# Nanobody variants against a TfoX C-terminal domain protein

A phenylalanine on a target helix marks this binding site, offering an aromatic surface alongside a stretch rich in acidic residues. The target is a TfoX C-terminal domain-containing protein from Alphaproteobacteria, and the binder is a nanobody. All structures here are computational predictions, and all outcomes come from scoring their interfaces, not from measurement.

Target sequence: MKMTRKISQMRNLGPAMERMLAEIDIRNEDDLREKGAIDAWHQLRFVFGKRISLVALYAMHASLEDRLWQDVSKQEKARLKRAATESKTSRNNAKAAPATQHGQD

Starting nanobody: EVQLVESGGGLVQAGGSLRLSCAASGFSVRIFQMGWYRQAPGKQRVVVASISFGGSTTYPDSVKGRFTISRDNAKNTVYLQMNSLKPEDTAVYYCAKVKYTSVDSVSHWGQGTQVTVSS

The two are predicted to dock like this:
């Protein structure tokens, strides 16, 4: 993105969500976009449990598209819910640690 | 401030074992993906073990069955148990805190600990 917003400046997301996302190293729009809504939601569920509903998933998804979460269709919600509840083994294996990190010390 | 401090490296005979430790501060190892990487002279730094926040582990074929990553959340420490060591395992080993992304996602590295395996 050309300019990154703080989480609380993004559509659908406020100070409470910003504080929770900071706990998992998501501090701005670029971080959230890099992580993706589904993976962010999984980690938030792990850390905060039942406080994190599917509405949070829809809100983060919509915010990355600069849309109101209320405008996410039933079909989109169903797709997101299926993706979020599918086997994490498949996703976790695919997201194993990067093979290499160049130029970082 | 995030810090990762590796220890436990050294010189060991082929066939031997070593246990590396990574003491973490400034964040909780419980809630992040952590990894062990190694870099042999003249080579790229490559992953040798990973553990997700949910506890799932992965290993490349070159070390599978010989290396085991684990963590102790109470001590905020990540371990690499290395068994049946071979001269090809000689490298500097790094602990890593991994962001949840698909590319170049190590957010913090330790300073490394040398492992040397003699024949």
């Amino acid at each position: 993105m050309k300019m990154t917003r703080k989480i609380s400046q993004m559509r659908n997301l406020g100070p409470a969500m910003e504080r929770m996302l900071a706990e998992i190293d998501i501090r701005n729009e670029d971080d959230l976009r890099e992580k993706g809504a589904i993976d962010a939601w999984h980690q938030l569920r792990f850390v905060f449990g039942k406080r994190i509903s599917l509405v949070a998933l829809y809100a983060m998804h919509a915010s990355l598209e600069d849309r109101l979460w209320q405008d996410v269709s039933k079909q989109e919600k169903a797709r997101l819910k299926r993706a979020a509840t599918e086997s994490k083994t498949s996703r976790n294996n695919a997201k194993a640690a990067p093979a290499t990190q160049h130029g970082q010390d | 401030e995030v810090q990762l401090v590796e220890s436990g490296g050294g010189l060991v005979q082929a066939g031997g074992s070593l246990r590396l430790s990574c003491a973490a501060s400034g964040f909780s190892v419980r809630i992040f993906q952590m990894g062990w990487y190694r870099q042999a002279p003249g080579k790229q730094r490559v992953v040798v073990a990973s553990i997700s926040f949910g506890g799932s582990t992965t290993y490349p074929d070159s070390v599978k069955g010989r290396f085991t990553i684990s963590r102790d959340n109470a001590k905020n420490t990540v371990y690499l148990q290395m068994n049946s060591l071979k001269p090809e395992d000689t490298a500097v080993y790094y602990c890593a805190k991994v962001k949840y992304t698909s590319v170049d996602s190590v957010s913090h590295w330790g300073q490394g600990t040398q492992v040397t395996v003699s024949s």

Numbering is sequential along each chain and follows no antibody scheme. Initially, binder Arg30, Ile31 and Phe53 gather around that phenylalanine, Phe46, while binder Lys97 and Lys99 pair with target carboxylates. Each step mutates the parent sequence, meaning the best nanobody so far, and is compared with it.

## 1. T58I and K99Y

With T58I and K99Y, the nanobody ranks far worse. In the parent sequence, CDR2 Thr58 only grazes target Ala96, whereas CDR3 Lys99 forms salt bridges with target Asp31 and Glu34. The variant cannot be placed reliably on the target. Removing a positive charge from this acidic patch is a plausible cause, although the two mutations are not separated.

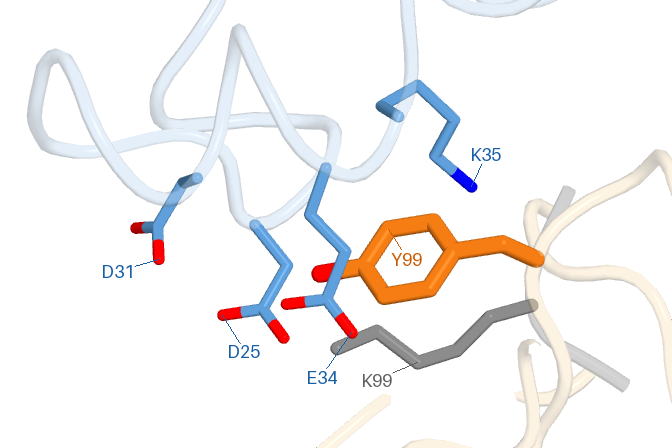
K99Y near target Asp31 and Glu34, with the old side chain in gray, the new one in orange and target residues in blue. Each close-up shows one of several predicted models, with close polar atoms joined by dashes; some don't hold up in repeat predictions, and the text doesn't count them.

## 2. Q33D and G54Y

The pair Q33D and G54Y is superior by the score and enters the parent sequence. Binder Gly54 hardly reaches target Phe46, but a tyrosine rests against that ring and hydrogen-bonds to target His42. In CDR1, Gln33 gives up a hydrogen bond to the backbone of target Lys95, and Asp33 just brushes target Arg91. The added aromatic contact may explain the gain, though the binder also moves.

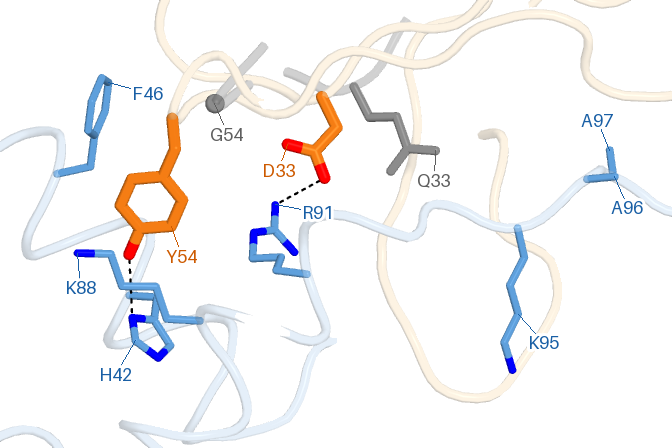
G54Y and Q33D with target His42, Phe46, Arg91 and Lys95.

## 3. T58N and D104A

Adding T58N and D104A gives a design that ranks better, so both are carried forward. In a shifted pose, binder Asn58 settles against target Ala94, which threonine only skimmed. Binder position 104 trades packing on target Pro98 for a hydrogen bond from its backbone to target Gln101. Either change could be responsible.

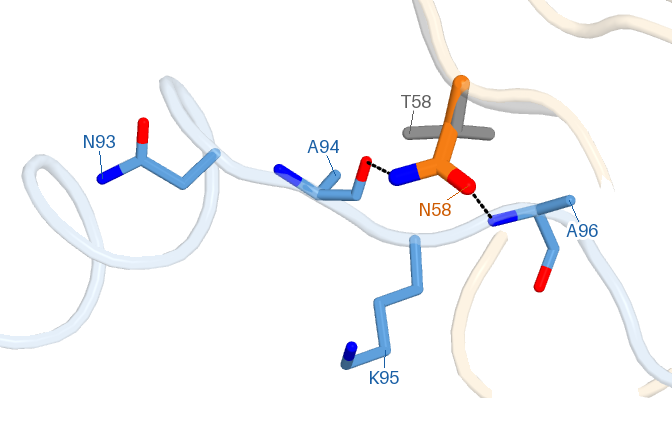
T58N beside target Asn93 and Ala94, with the old binder laid onto the new pose.

## 4. T57I and N58Q

Together, T57I and N58Q are inferior by the score. Binder position 57 has no lasting contact with either side chain. Gln58 replaces packing on target Ala94 with a hydrogen bond to the backbone of target Asn93, and binder Tyr37 and Val98 gain contacts with target Pro98 and Ala97, respectively. These contacts do not explain the decline.

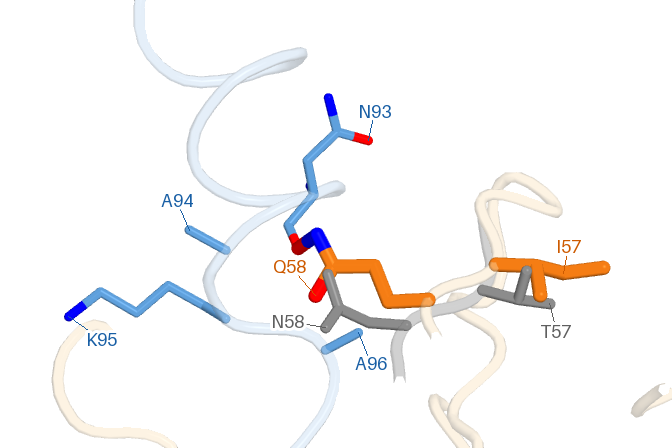
N58Q and T57I near target Asn93 and Ala94.

## 5. F53V and S105V

The variant carrying F53V and S105V ranks far worse. Binder Phe53 normally lies against target His42, Gln43 and Phe46, and the backbone of binder Ser105 bonds to target Gln101. No dependable pose emerges after mutation. Valine is probably too short to cover the helix face as the ring does.

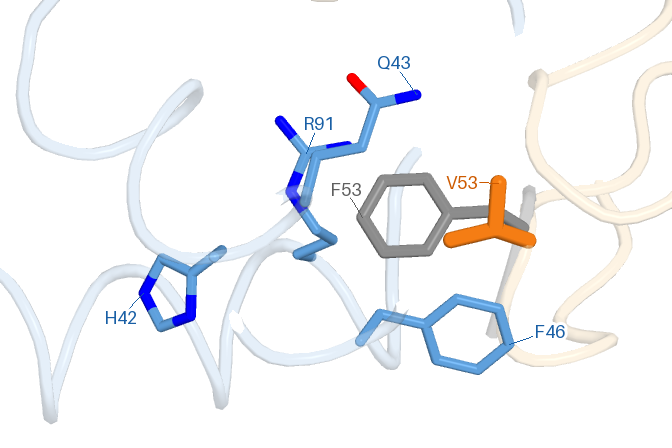
F53V with target His42, Gln43 and Phe46, the variant laid onto the earlier pose.

## 6. D33E and F53S

By the score, D33E with F53S is far inferior. Binder Asp33 has no stable contact to lose, but serine removes the Phe53 ring from the target helix, and the predicted arrangement becomes uncertain. The similar result in step 5, with a different accompanying mutation, points toward position 53.

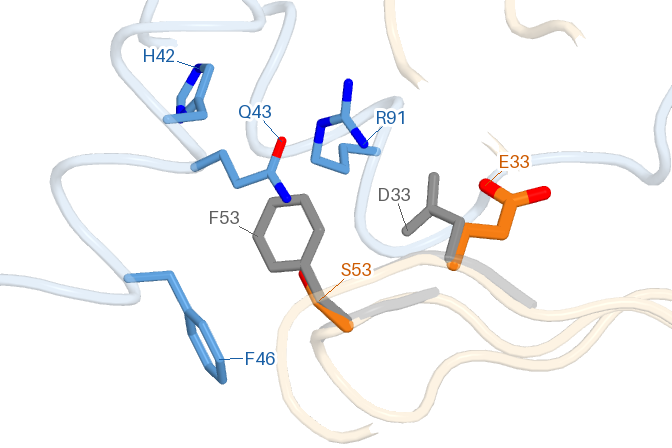
F53S and D33E with target His42, Phe46 and Arg91, the variant laid onto the earlier pose.

## 7. S50M and Y54R

Introducing S50M and Y54R makes the design rank far worse. Binder Arg54 still leans on target Phe46, but it lacks the hydrogen bond to target His42 and brings a positive charge close to target Lys88. These costs may outweigh what the altered pose adds: binder Met50 meets target Ala97, and binder Lys99 and Tyr100 engage target Asp31.

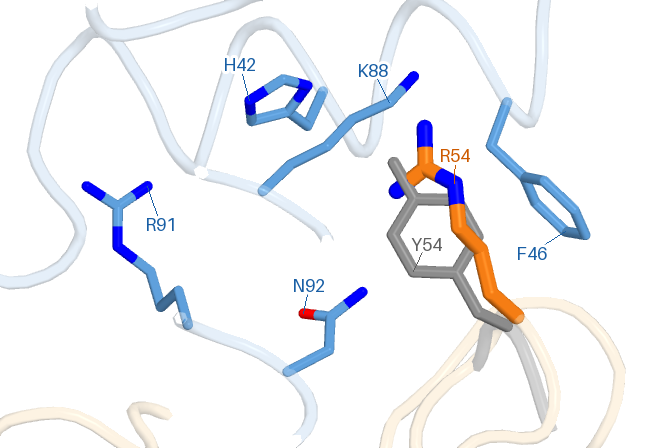
Y54R among target His42, Phe46 and Lys88.

## 8. F32M and F53Y

The F32M and F53Y variant ranks worse. Binder Met32 preserves packing with target Ile24 and Asp25. Binder Tyr53 stays on target Gln43 and Phe46 and bonds to the Gln43 backbone, but leaves His42. As the pose changes, binder Ile31 loses target Phe46 and binder Tyr54 loses its hydrogen bond, although Lys99 gains a salt bridge to target Asp31. Even conservative replacements seem to disturb the fit along the helix.

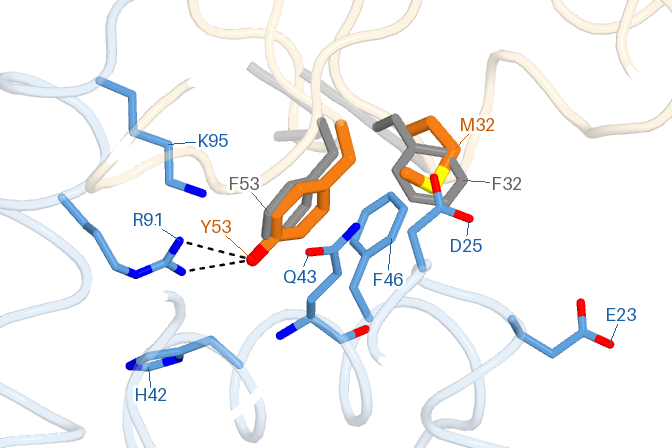
F53Y and F32M with target Asp25, His42, Gln43 and Phe46.

## 9. S52K and A104D

Combining S52K with the reversion A104D is far superior by the score, and this design becomes the parent sequence. Neither new residue holds a steady contact, and the bond from binder position 104 to target Gln101 disappears.

The binder instead repositions. Its Lys99 forms a salt bridge with target Asp31, and its Tyr100 packs against target Ile26 and hydrogen-bonds to Asp31, while its Tyr54 leaves target His42 and Phe46. Better seating of CDR3 is a reasonable explanation, but the effect appears indirect and cannot be assigned to either mutation.

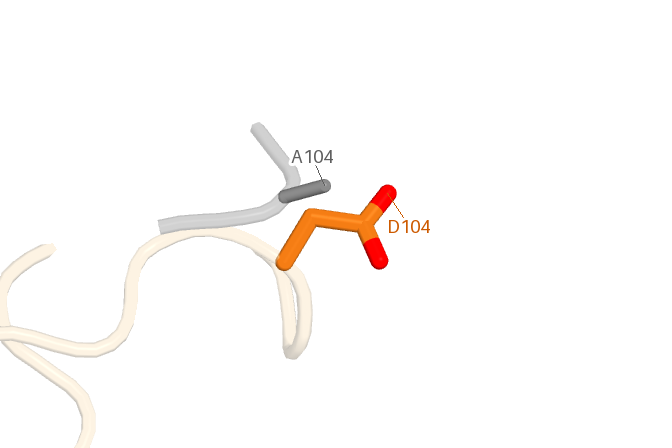
A104D with the old binder laid onto the new pose and no target residue close enough to draw.

## 10. Y100H and T101A

Against the updated parent sequence, Y100H with T101A ranks far worse. Binder His100 still touches target Asp31, Glu34 and Lys35, but loses the packing on Ile26 and the hydrogen bonds to Asp31 and Lys35. Binder Ala101 has no hydroxyl to maintain the threonine's bond to target Asp39. The pose changes, probably because these polar anchors are gone.

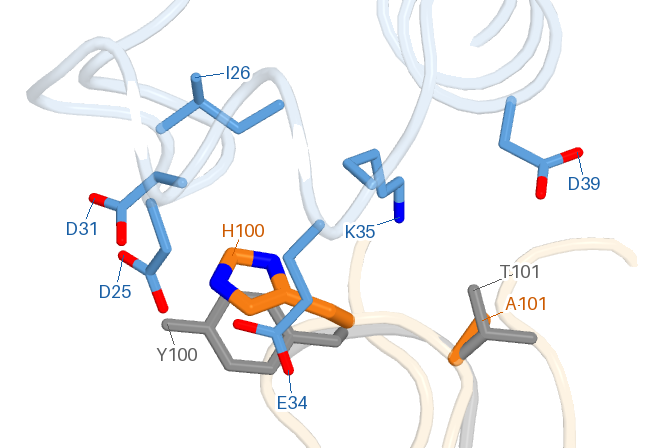
Y100H and T101A with target Ile26, Asp31, Lys35 and Asp39.

## 11. F32T and Y100R

A design with F32T and Y100R is far inferior by the score. It removes both the Phe32 ring from target Ile24 and Asp25 and the Tyr100 ring from its seat around target Asp31, and no reliable complex is predicted. Arginine might seem suited to an acidic patch, but its charge does not rescue this pair.

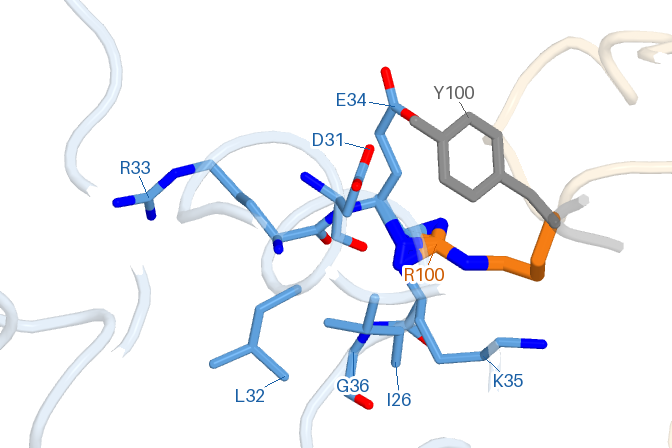
Y100R near target Ile26, Asp31, Glu34 and Lys35.

## 12. F32I and T101S

The mutations F32I and T101S rank worse than the parent sequence. Binder Ser101 retains the hydrogen bond to target Asp39, while Ile32 reaches target Ile24 but no longer Asp25. In the adjusted pose, binder Tyr54 returns to target Phe46 and the Tyr100 backbone loses its bond to target Lys35. Reduced coverage at position 32 may unsettle CDR3.

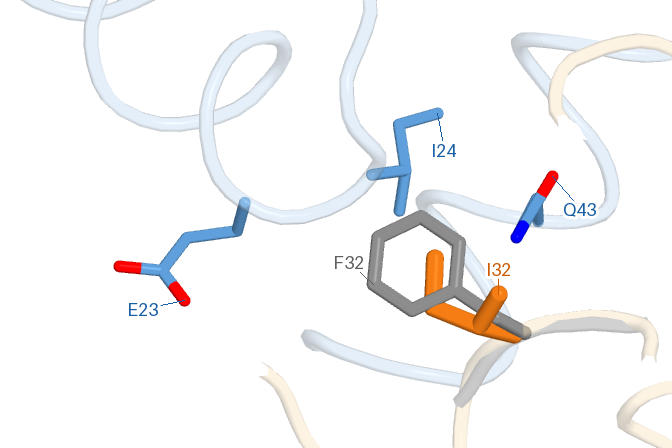
F32I beside target Glu23, Ile24 and Gln43, with the old binder laid onto the new pose.

## 13. Y54W and S107R

Pairing Y54W with S107R proves far inferior by the score. Binder position 54 moves from target Arg91 to Lys88, and Arg107 loses the serine's faint contact with target Asp25. Binder Tyr100 also loses its packing on target Ile26 and its bond to Lys35, and Thr101 releases target Asp39. The bulkier side chains may favor a pose that suits CDR3 poorly.

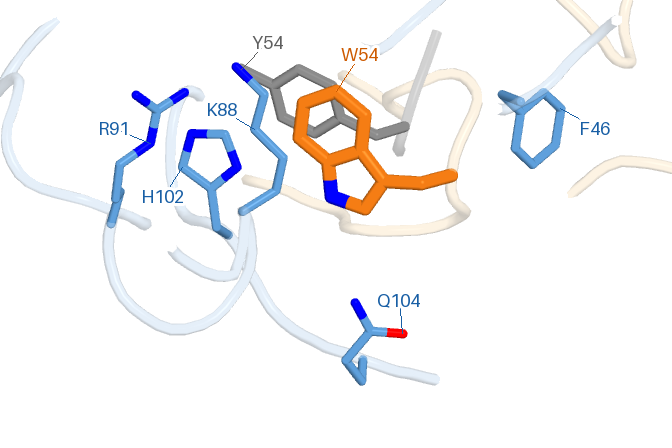
Y54W with target Phe46, Lys88 and Arg91.

## 14. R30Q and F32R

After R30Q and F32R, the nanobody ranks far worse. Binder position 30 remains at the fringe of target Phe46. Binder Arg32 gains a salt bridge to target Asp25 and a hydrogen bond to the Glu23 backbone, but abandons Ile24. The binder shifts, breaking its Tyr100 backbone bond to target Lys35. New polar contacts apparently fail to compensate for the lost hydrophobic fit.

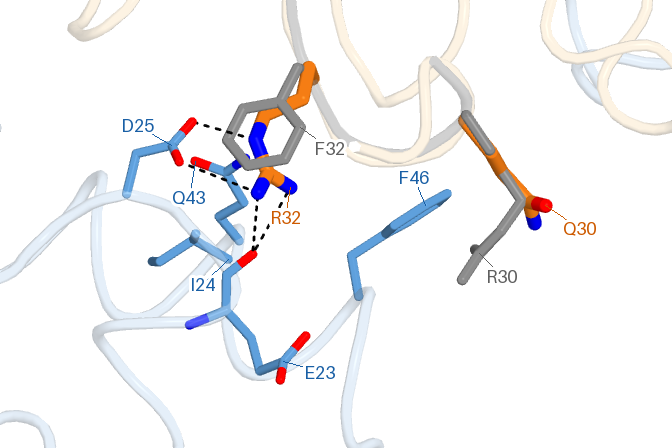
F32R and R30Q with target Glu23, Ile24, Asp25 and Phe46.

## 15. Y54L and N58T

The combination of Y54L and N58T is far inferior by the score. Binder Leu54 sits on target Phe46 instead of Arg91, and position 58 remains marginal. Binder Arg30 also gains packing on Phe46, but Phe53 loses target His42, and Tyr100 loses target Ile26 and its bond to Lys35. As in step 13, the cost seems to lie in displacing other contacts.

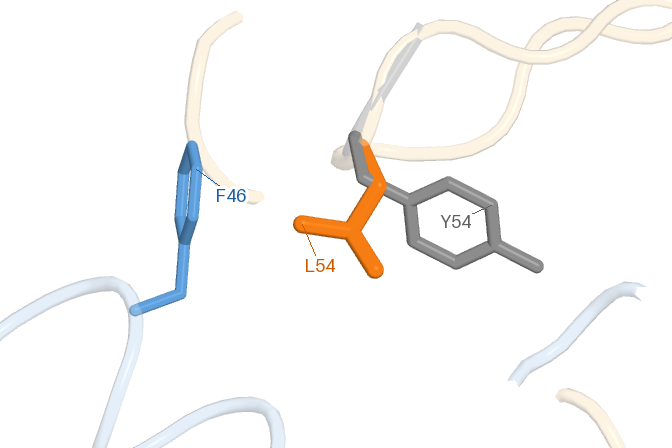
Y54L beside target Phe46, with the old binder laid onto the new pose.

## 16. T57L and Y100H

With T57L and Y100H, the design ranks far worse. Binder position 57 stays out of steady contact. His100 hydrogen-bonds to target Glu34 and still packs there and on Lys35, but leaves Ile26 and Asp31. The accompanying movement separates binder Phe53 from target His42 and breaks the bond between Thr101 and target Asp39. Together with step 10, this suggests that histidine lacks the reach of tyrosine.

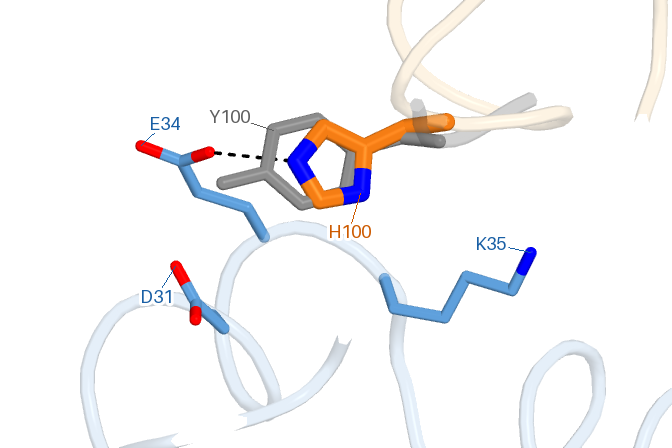
Y100H near target Asp31, Glu34 and Lys35, with the old binder laid onto the new pose.

## 17. F53I and K99N

By the score, F53I with K99N is far inferior. The binder gives up both its ring against target His42, Gln43 and Phe46 and its charge opposite target Asp31, and its placement becomes uncertain. Either loss could account for the result.

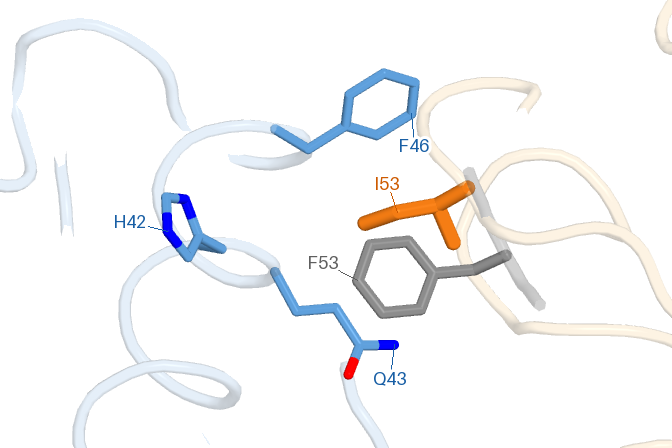
F53I with target His42, Gln43 and Phe46.

## 18. F32L and N58S

The nanobody bearing F32L and N58S ranks far worse. Binder Leu32 keeps target Ile24 but misses Asp25, and Ser58 loses a glancing contact with target His102. In the new pose, binder Ile31 leaves target Phe46 and Tyr100 loses its backbone bond to target Lys35. Hydrophobicity alone seems insufficient at position 32, where the flat ring may matter.

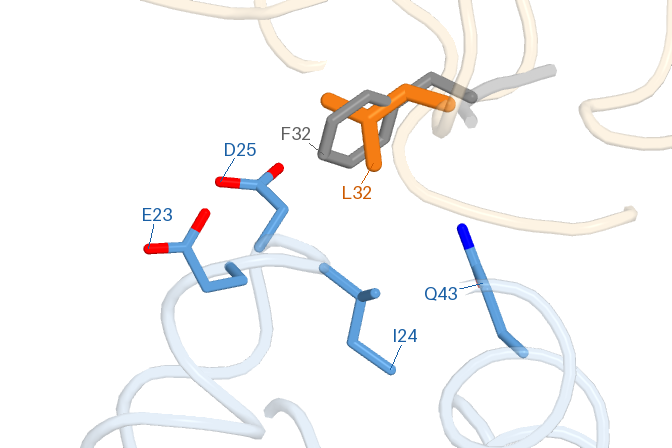
F32L among target Glu23, Ile24, Asp25 and Gln43.

## 19. R30K and Y100E

Introducing R30K and Y100E yields a design far inferior by the score. Binder Arg30 scarcely meets target Phe46, whereas Tyr100 is extensively engaged, and the variant has no trustworthy pose. Glutamate is the likelier cause, since it removes the ring and would put a negative charge beside target Asp31 and Glu34.

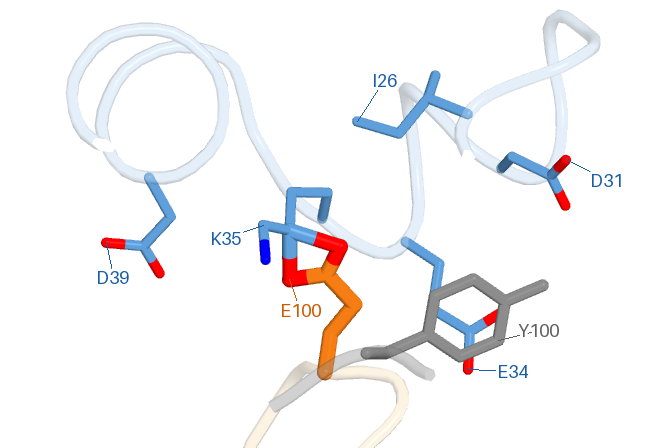
Y100E near target Ile26, Asp31, Glu34 and Lys35.

## The best design and what the predictions favor

The design from step 9 is the best overall. It ranks far better than the start, and its interface is predicted with confidence. It carries Q33D, S52K, G54Y and T58N, with position 104 back at aspartate.

Final nanobody: EVQLVESGGGLVQAGGSLRLSCAASGFSVRIFDMGWYRQAPGKQRVVVASIKFYGSTNYPDSVKGRFTISRDNAKNTVYLQMNSLKPEDTAVYYCAKVKYTSVDSVSHWGQGTQVTVSS

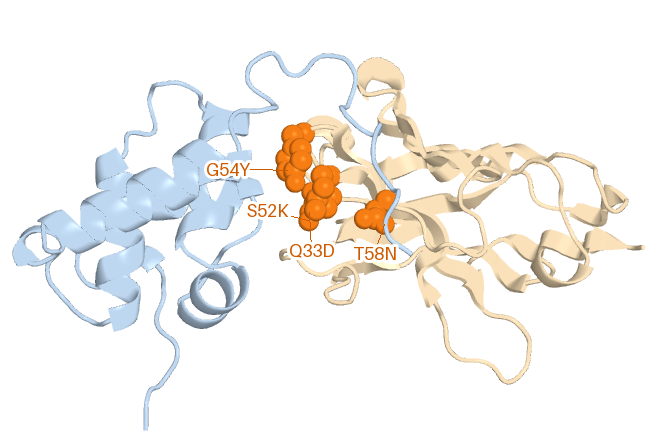
The final complex, with the target in pale blue, the binder in pale orange and side chains that differ from the start as orange spheres.

Because mutations come in pairs, preferences at single positions are inferences. The predictions favor phenylalanine at binder position 53, against target His42, Gln43 and Phe46, and at position 32, across target Ile24 and Asp25. Binder Ile31, never varied, adds hydrophobic packing on target Phe46 and Val47 and a backbone bond to Gln43.

In CDR3, they favor Tyr100, which combines ring packing with a hydrogen bond to target Asp31. Around it, binder Lys99 and the unvaried Lys97 supply positive charges for target Asp31 and Asp25, and a hydroxyl at position 101 serves target Asp39. At the edge, tyrosine is preferred at binder position 54, where it rests on target Arg91.

The predictions disfavor replacing the aromatic residues at binder positions 32, 53 and 100, neutralizing Lys99, or placing like charges near target Lys88 or the acidic patch. A new contact elsewhere is not expected to strengthen binding if it pulls Tyr100 out of its seat.